Researcher: The target is a Streptomyces carbonic anhydrase: MQYLIDQVRVFRARAAAHTLHLAGLTQHHRPRAMLISCSDARVVPALLTAARPGDLFELRTYGGVIPPYDANTPTGESRTIEYAVNELKVADIIVCGHSHCDVVTAAMHDSLTASGITESDDDPAPLTGDVTAAGHWHVLSQLDALSNYPCVVPRLADRSLHLHAWFHEIDTGATLAHHPRASTFLPL

The starting nanobody, numbered sequentially like the target, is: DVQLVESGGGLVQAGGSLRVSCAASGRTASIRVEGWFRQAPGKEREFVAAIIWLFDATYYADSVKGRFTISRDSAKNTVYLQMNSLKPEDTAVYYCAAVDQASISPFYFSHGWDYWGQGTQVTVSS

A model of the two together, with the target as the first chain:
Amino acid sequence: MQYLIDQVRVFRARAAAHTLHLAGLTQHHRPRAMLISCSDARVVPALLTAARPGDLFELRTYGGVIPPYDANTPTGESRTIEYAVNELKVADIIVCGHSHCDVVTAAMHDSLTASGITESDDDPAPLTGDVTAAGHWHVLSQLDALSNYPCVVPRLADRSLHLHAWFHEIDTGATLAHHPRASTFLPL
Amino acid sequence: DVQLVESGGGLVQAGGSLRVSCAASGRTASIRVEGWFRQAPGKEREFVAAIIWLFDATYYADSVKGRFTISRDSAKNTVYLQMNSLKPEDTAVYYCAAVDQASISPFYFSHGWDYWGQGTQVTVSS
């Protein structure tokens, strides 16, 4: 904890040294995009994109999960998405998944258990090499849920909003994007 | 309720091609993910292919990659599986499946799917 406190205490000096113009941030923010990602500590959107303060409107959740829209049960996630679309009027929303996602791995283990497949704690059954495919599927599934939000649907139809599926490989630092015509994730 | 009906199964010689179809009816507006599973006699039901409505993103089992193509026709509420270069090992009952909403469950596990068709037999002779 003390390290974080020490860094906060010197932040104003660090911001001045890097020519961050903090005074300009008191006006309306106009983010370049909304970025939705996992809360995993190894995923750092500002570092990944070299975003400056005000560039990204972020939503960080367990696994980057986007709840299905439900008008009767608003969530922190749905309100955050609606604010980005309706008030900030973002033109781009990115769902960024990542390799080595504990949420994806836990979902795979839960599915194996429900299928009656037994794993050892000392030597868990190898997933069929599909962990990456499961991660890619997860990103697309969350983005699909987003595409059904009532605030999003008309903005997709008139092309004033674009959705992007990204996948960050923690071990290589590479970031892939889904290309619909290729029907696959490819390097950005 | 959603109802799924497969058609187009049959007998084909090894190396041949066959297209199976899955027509969806009922309350289909919530269907965002569709796919195919198959079950050979004495074996577990296994994943073949899936398609997500978003971007028509497709996924295939390793055993069928390059030979099978999943596609959909939203105007007809129909999903197709084009099967080329068929092998005797492809002999199975082919089941259409669908999910109401995208799930965090991996797509290749059958219990994560909400709706199922009755199946269509595909037999590949050597």
């Amino acid at each position: 904890m003390q390290y974080l406190i020490d860094q906060v205490r010197v932040f104003r000096a660090r911001a001045a040294a890097h020519t961050l113009h903090l005074a300009g941030l008191t006006q309306h923010h106009r983010p370049r995009a909304m970025l939705i990602s996992c809360s995993d500590a190894r995923v750092v959107p500002a570092l990944l994109t070299a975003a400056r303060p005000g560039d990204l409107f972020e939503l960080r959740t367990y696994g980057g999960v986007i709840p299905p829209y439900d008008a009767n049960t608003p969530t922190g996630e749905s309100r955050t998405i609606e604010y980005a679309v309706n008030e900030l009027k973002v033109a781009d929303i990115i769902v960024c998944g990542h390799s080595h996602c504990d949420v994806v791995t836990a979902a795979m283990h839960d599915s194996l258990t429900a299928s009656g497949i037994t794993e050892s704690d000392d030597d868990p059954a190898p997933l069929t090499g599909d962990v990456t495919a499961a991660g890619h599927w997860h990103v697309l599934s969350q983005l699909d849920a987003l595409s059904n939000y009532p605030c999003v649907v008309p903005r997709l139809a008139d092309r004033s909003l674009h959705l992007h599926a990204w996948f960050h490989e923690i071990d290589t630092g590479a970031t892939l994007a889904h290309h619909p015509r290729a029907s696959t994730f490819l390097p950005l | 309720d959603v109802q799924l009906v497969e058609s187009g199964g049959g007998l084909v010689q090894a190396g041949g091609s066959l297209r199976v179809s899955c027509a969806a009816s009922g309350r289909t507006a919530s269907i965002r993910v569709e796919g195919w599973f198959r079950q050979a006699p004495g074996k577990e039901r296994e994943f073949v292919a899936a398609i997500i409505w978003l971007f028509d993103a497709t996924y295939y089992a390793d055993s069928v990659k390059g030979r099978f193509t999943i596609s959909r026709d939203s105007a007809k509420n129909t999903v197709y599986l084009q099967m080329n270069s068929l092998k005797p090992e492809d002999t199975a009952v082919y089941y259409c499946a669908a999910v109401d909403q995208a799930s965090i469950s991996p797509f290749y596990f059958s219990h994560g799917w909400d709706y199922w068709g009755q199946g269509t037999q595909v037999t590949v002779s050597s």

Modeller: All structures and binding effects here are computed rather than measured.

Researcher: Which direction does binding move with the binder mutations Tyr59 to Val, Ala102 to Tyr, Pro106 to Met and Phe109 to Gln?

Modeller: Sharply downward, in the prediction. The original residues all touch the target, with Tyr59 against target Trp137 and Leu140, and Phe109 against target Ser111 and Leu112. The candidate has no reliable placement, and no single mutation can be blamed. The start remains the working design.

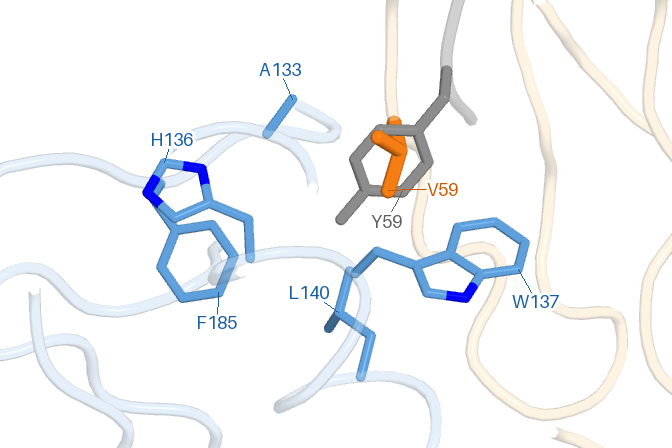
Binder Tyr59 to Val near target Trp137 and Leu140, with the old side chain gray, the new one orange and target residues blue. Each close-up shows one of several predicted models, with close polar atoms joined by dashes; the discussion ignores those that don't recur across predictions.

Researcher: True or false: compared with the working design, Ile104 to Glu changes binding very little.

Modeller: False; predicted binding deteriorates greatly. Ile104, in the binder's CDR3 loop, rests against target His138, and with Glu no dependable pose emerges. A likely reason is the cost of drawing a charged group out of water to replace a hydrocarbon contact.

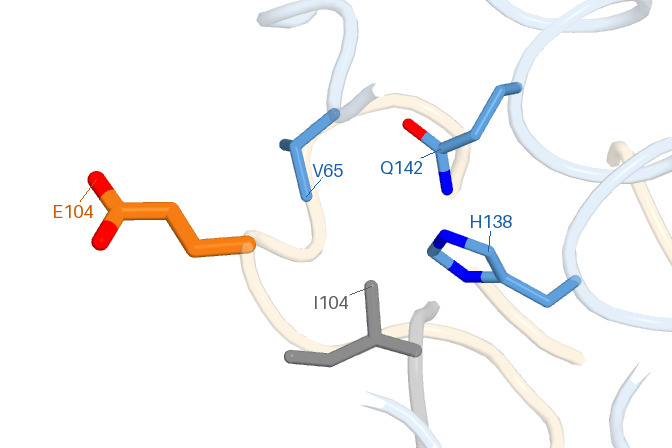
Binder Ile104 to Glu, overlaid on the earlier pose near target Val65, His138 and Gln142.

Researcher: Is Tyr108 to Phe harmful or helpful to the complex?

Modeller: Helpful, as modelled. In CDR3, Tyr108 touches target Asp130, whereas Phe also reaches target Met108 and Ala134. Losing the hydroxyl probably suits those nonpolar neighbours. Binder Tyr59 gains target Ala133, although it and binder Phe55 let go of target Leu140. This becomes the working design.

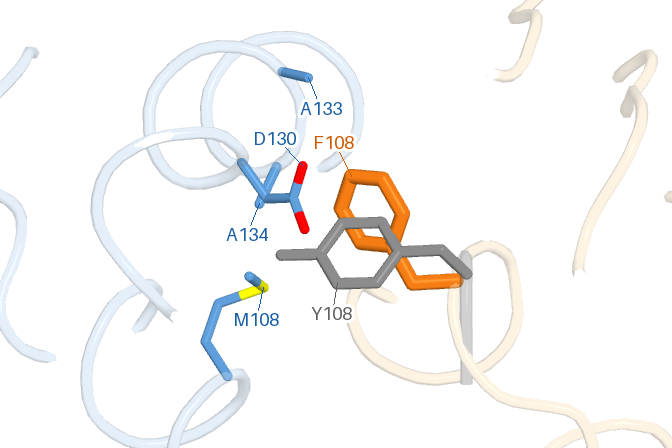
Binder Tyr108 to Phe beside target Met108, Asp130 and Ala134.

Researcher: Which way does binding go with Phe55 to Gly and Phe109 to Tyr?

Modeller: Far downward, by prediction, so neither is kept. Gly removes a CDR2 ring that lies against target Leu143, His178 and Pro180, while Tyr adds a hydroxyl near target Ser111 and Leu112. The resulting structure is too uncertain to tell which matters.

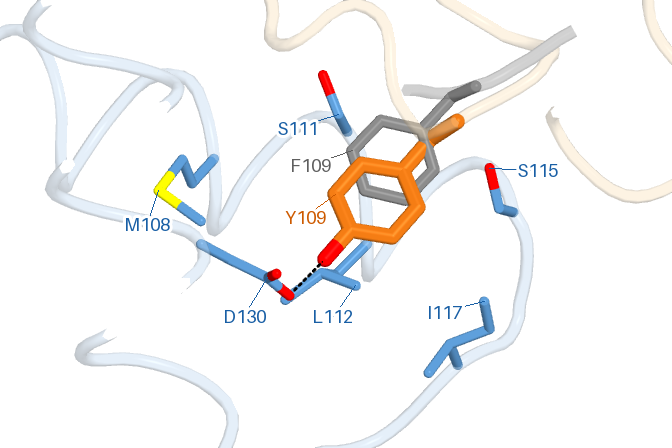
Binder Phe109 to Tyr near target Ser111, Leu112 and Ser115.

Researcher: True or false: Gln101 to Arg with Phe107 to Leu makes little difference.

Modeller: False; modelled binding weakens, and the working design stands. In CDR3, Gln101 touches target Pro68, but Arg finds no lasting partner. Leu107 still meets target Trp137, as Phe did. Elsewhere, binder Leu54 loses its backbone hydrogen bond to target Asp144, and binder Phe55 leaves target Leu143, so part of the cost may arise in CDR2.

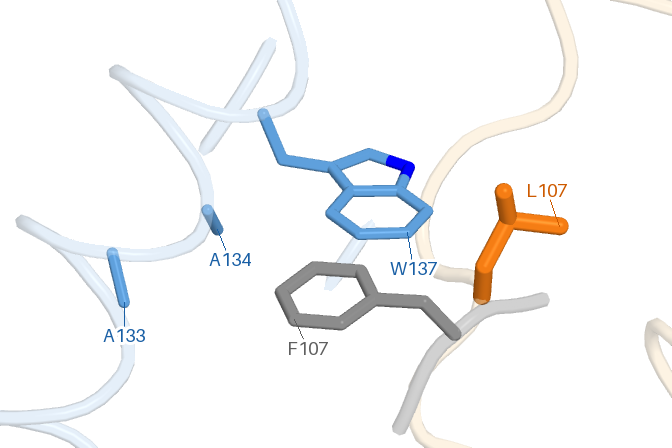
Binder Phe107 to Leu beside target Ala133, Ala134 and Trp137.

Researcher: Does combining Ile52 to Met, Phe55 to Gly, Gln101 to Arg and Phe107 to Leu harm or help?

Modeller: It helps predicted binding, and all four enter the working design. In CDR2, Ile52 touches target Trp137 and Asp144, while the longer, flexible Met lies along target Trp137, Leu140 and Ser141. Gly55 trades the ring's contacts for a backbone hydrogen bond to target Ser183. Arg101 again lacks a stable partner, and Leu107 stays on target Trp137.

The binder also shifts, bringing its framework Asp62 into a hydrogen bond with the backbone of target Gly129 while some earlier hydrogen bonds break. Met52 is the only mutation absent from the losing candidates, but it is never tried alone, so the gain belongs to the combination.

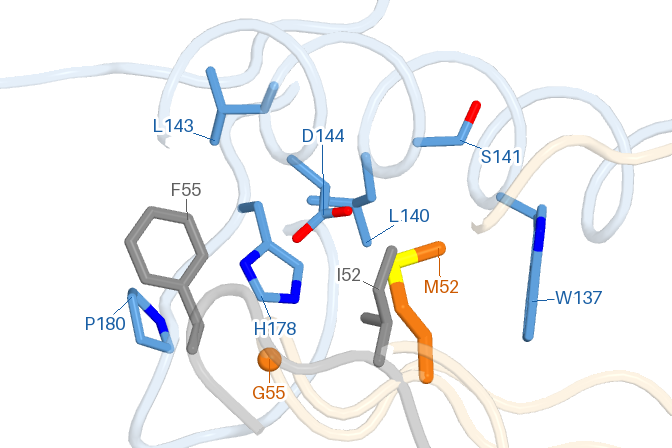
Binder Ile52 to Met and Phe55 to Gly near target Trp137, Leu140, Ser141 and His178.

Researcher: Where does binding move with Val33 to Ile, Leu54 to Ile, Ile104 to Pro and Phe109 to Lys?

Modeller: Steeply downward in the prediction, with no trustworthy pose. Binder Val33 and Ile104 both touch target Trp137, Leu54 meets target Leu143 and Asp144, and Phe109 meets target Ser111 and Ala114. Altered shape, a constrained backbone or a new charge could each disturb that fit. None is kept.

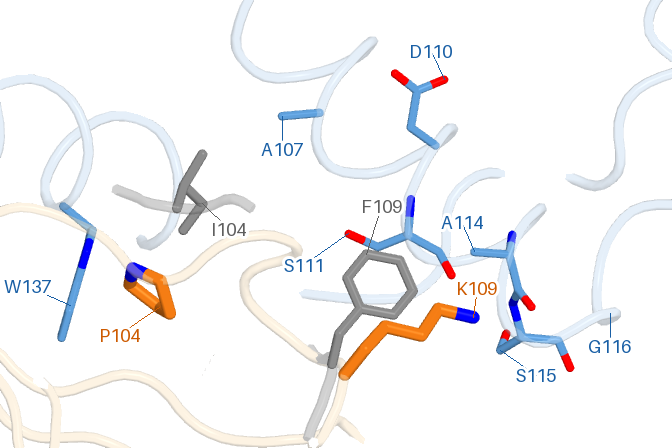
Binder Ile104 to Pro and Phe109 to Lys, overlaid on the earlier pose near target Ser111, Ala114 and Trp137.

Researcher: True or false: Ala102 to Gln leaves binding much as it is.

Modeller: False; computed binding falls a long way. Ala102 in CDR3 sits against target Ser141 and makes a backbone hydrogen bond to target Trp137. Gln may be too large for that close approach, though the candidate cannot be placed well enough to confirm it.

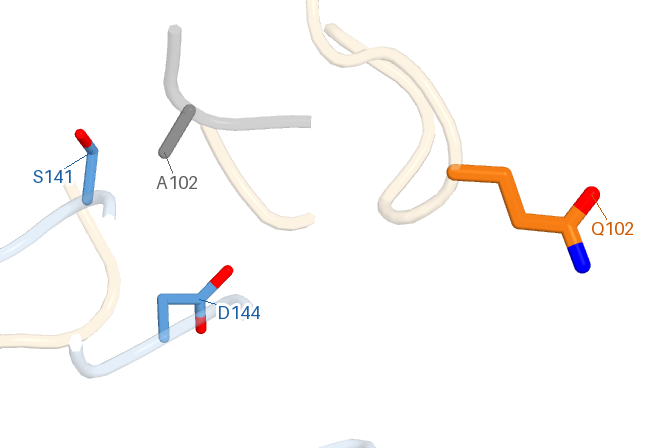
Binder Ala102 to Gln, overlaid on the earlier pose beside target Ser141 and Asp144.

Researcher: Is Leu107 to Ala harmful or helpful?

Modeller: Very harmful, as predicted. Leu107 reaches target Trp137 and Ala does not. Binder Ala57 also loses its contact with that tryptophan, and binder Ala102 its hydrogen bond to it. Binder Pro106 moves against the ring, but apparently cannot replace a sizeable hydrophobic side chain at 107.

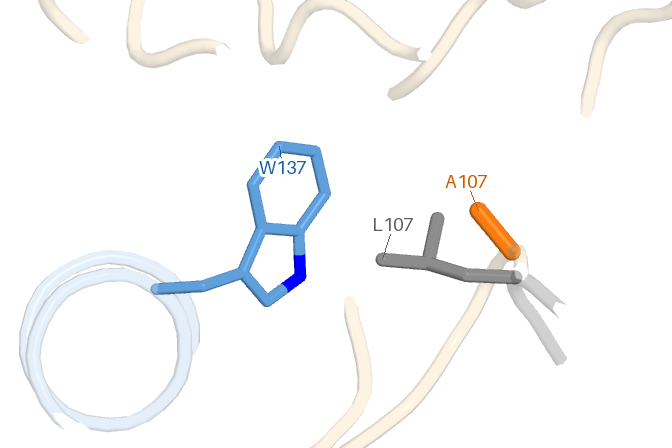
Binder Leu107 to Ala beside target Trp137.

Researcher: Which direction does binding take with Arg32 to Lys, Phe108 to Tyr, Phe109 to Ile and Ser110 to Pro?

Modeller: Strongly downward, in the modelling, so all are dropped. Arg32 in CDR1 forms a salt bridge with target Asp144, both phenylalanines touch target Ser111, and binder Ser110 has no regular partner. Lys keeps the charge with a different geometry, and Pro restricts the loop, but without a settled pose the cause stays open.

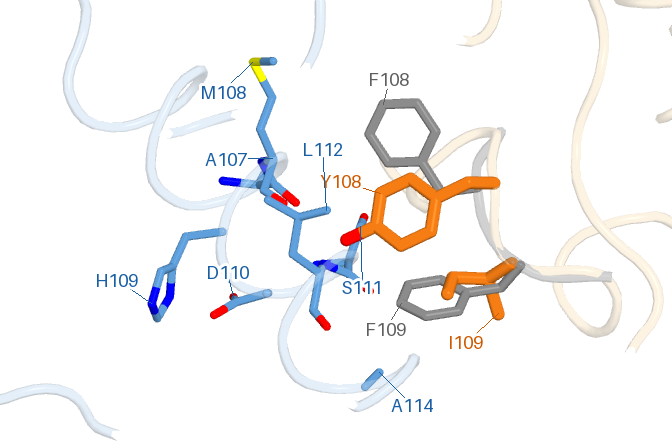
Binder Phe109 to Ile and Phe108 to Tyr, overlaid on the earlier pose near target Met108, Ser111 and Ala114.

Researcher: True or false: Ile104 to Leu changes binding very little.

Modeller: False; predicted binding improves, and Leu joins the working design. It retains Ile's contacts with target Ala134 and Trp137 and adds target Val104 and Ala107. The two side chains are the same size, so branching farther from the backbone probably fits this nonpolar patch better. Binder Asp62 also gains a hydrogen bond to target Thr128.

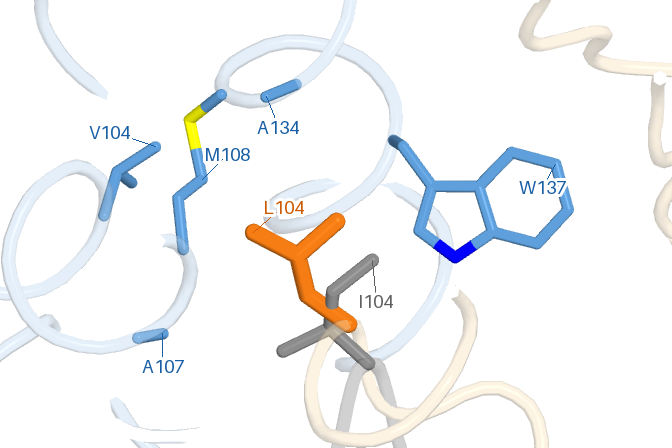
Binder Ile104 to Leu among target Val104, Ala107, Ala134 and Trp137.

Researcher: Does Ser105 to Pro help or harm the complex?

Modeller: It harms the modelled complex badly, leaving its arrangement unresolved. Ser105 in CDR3 lies against target Ala107. Proline removes both the hydroxyl and the backbone NH and limits backbone angles, which may distort the loop next to binder Leu104.

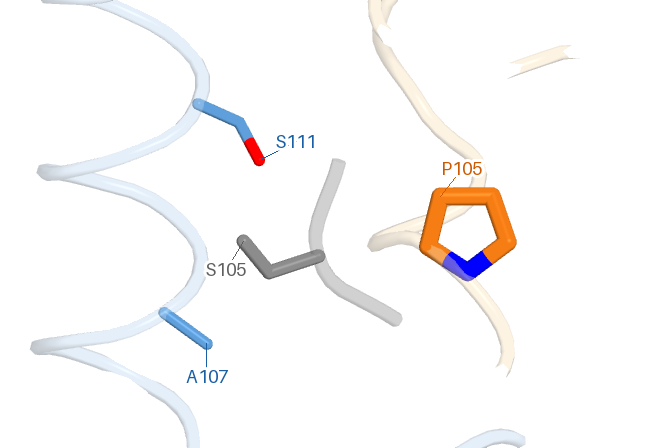
Binder Ser105 to Pro near target Ala107 and Ser111.

Researcher: Which way does Phe108 to Glu move binding?

Modeller: Far downward, by computation, and no convincing pose remains. In the working design, Phe108 leans on target Leu127. A carboxylate is presumably a poor substitute for a ring against that greasy side chain.

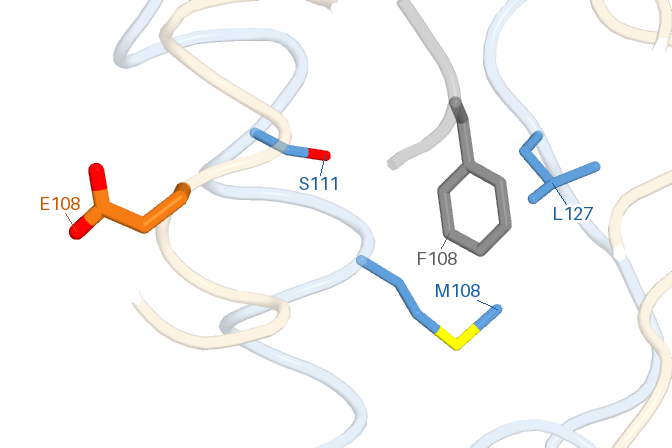
Binder Phe108 to Glu, overlaid on the earlier pose near target Met108, Ser111 and Leu127.

Researcher: True or false: Leu104 to Gln has little effect.

Modeller: False; expected binding deteriorates severely, and the binder's position becomes uncertain. Gln would bring a polar amide to target Val104, Ala107, Ala134 and Trp137, where Leu sits. Together with the Glu result, this suggests that polarity is unwelcome here even without a charge.

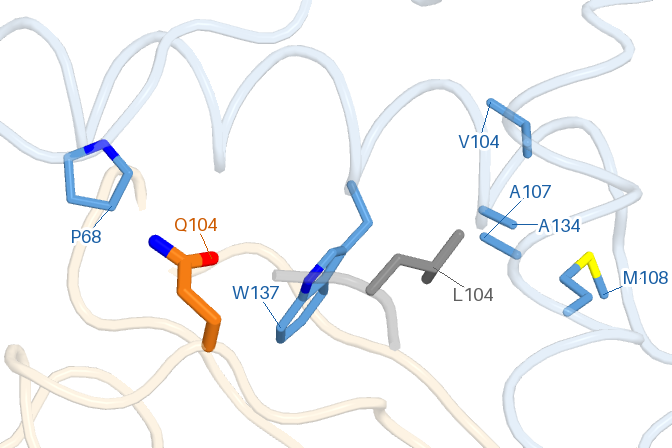
Binder Leu104 to Gln, overlaid on the earlier pose among target Val104, Ala107, Ala134 and Trp137.

Researcher: Are Ala29 to Ser and Pro106 to Val together harmful or helpful?

Modeller: Helpful, in the prediction, and both pass into the working design. Position 29 in CDR1 has no persistent target contact either way. Pro106 has none at this stage, whereas Val reaches target Trp137. Binder Ser103 gains backbone hydrogen bonds to target Trp137 and Ser141, while binder Ala102 and Leu104 give up their links to that tryptophan. Replacing proline plausibly lets CDR3 resettle, but neither mutation is tested separately.

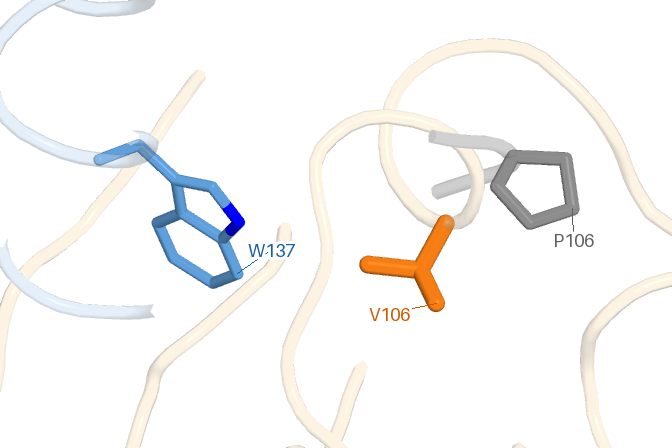
Binder Pro106 to Val beside target Trp137, with the old binder overlaid on the new pose.

Researcher: Where does binding go with Arg101 to Trp and Ala102 to Val?

Modeller: A long way down, as computed, so neither is kept. Arg101 by now touches target Pro68, and Trp finds no consistent contact. Val102 still meets target Ser141 and Asp144, but binder Met52 loses its contact with that serine, and binder Ser103 its hydrogen bond to it. Crowding at 102 would agree with the Gln result, although Trp may contribute.

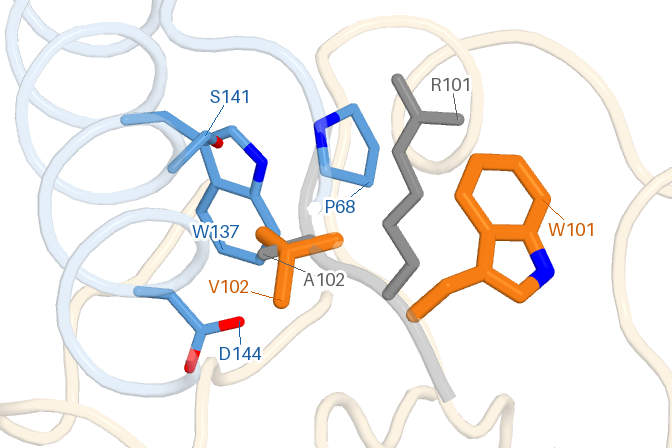
Binder Ala102 to Val and Arg101 to Trp near target Pro68, Ser141 and Asp144.

Researcher: True or false: Gly55 to Phe changes binding very little.

Modeller: True; predicted binding is about level, so Gly stays. Phe keeps the backbone hydrogen bond to target Ser183 and covers target Leu140, Leu143, His178 and Pro180, while binder Leu54 loses target Leu140. The contacts don't fully explain why the extra packing brings no gain.

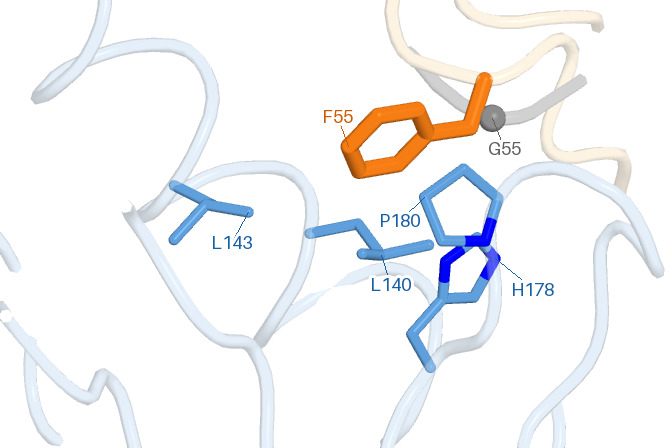
Binder Gly55 to Phe near target Leu140, Leu143, His178 and Pro180.

Researcher: Which design comes out best overall?

Modeller: The one carrying Ala29 to Ser, Ile52 to Met, Phe55 to Gly, Gln101 to Arg, Ile104 to Leu, Pro106 to Val, Phe107 to Leu and Tyr108 to Phe. It is predicted to bind far better than the start, with a confidently modelled interface.

Its sequence is: DVQLVESGGGLVQAGGSLRVSCAASGRTSSIRVEGWFRQAPGKEREFVAAIMWLGDATYYADSVKGRFTISRDSAKNTVYLQMNSLKPEDTAVYYCAAVDRASLSVLFFSHGWDYWGQGTQVTVSS

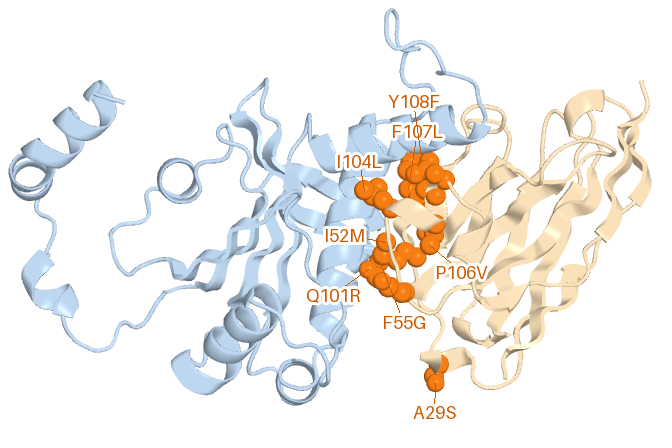
The final complex, with the target pale blue, the binder pale orange and side chains that differ from the start as orange spheres.

Researcher: What does this target want from a binder?

Modeller: The predictions favor hydrophobic cover around target Trp137, supplied by binder Val33, Ala50, Met52, Tyr59, Val106 and Leu107. They prefer Leu at binder 104, against target Val103, Val104, Ala107 and Ala134, and Phe at binder 108, beside target Met108. Binder 102 fares best as a small Ala, while binder 55 accepts Gly or Phe in the final setting.

Polar links accompany that core: salt bridges from binder Arg32 to target Asp144 and from binder Lys65 to target Asp130, plus backbone hydrogen bonds from binder Gly55 and Ser103.

Within the binder, the predictions argue against polar residues at 104, a negative charge at 108, extra bulk at 102, proline at 105 and trimming 107 to Ala. Keeping Phe109 looks prudent, although its replacements all come with other mutations. Finally, they favor judging mutations in context, since ones that lose in one combination can belong to a better design in another.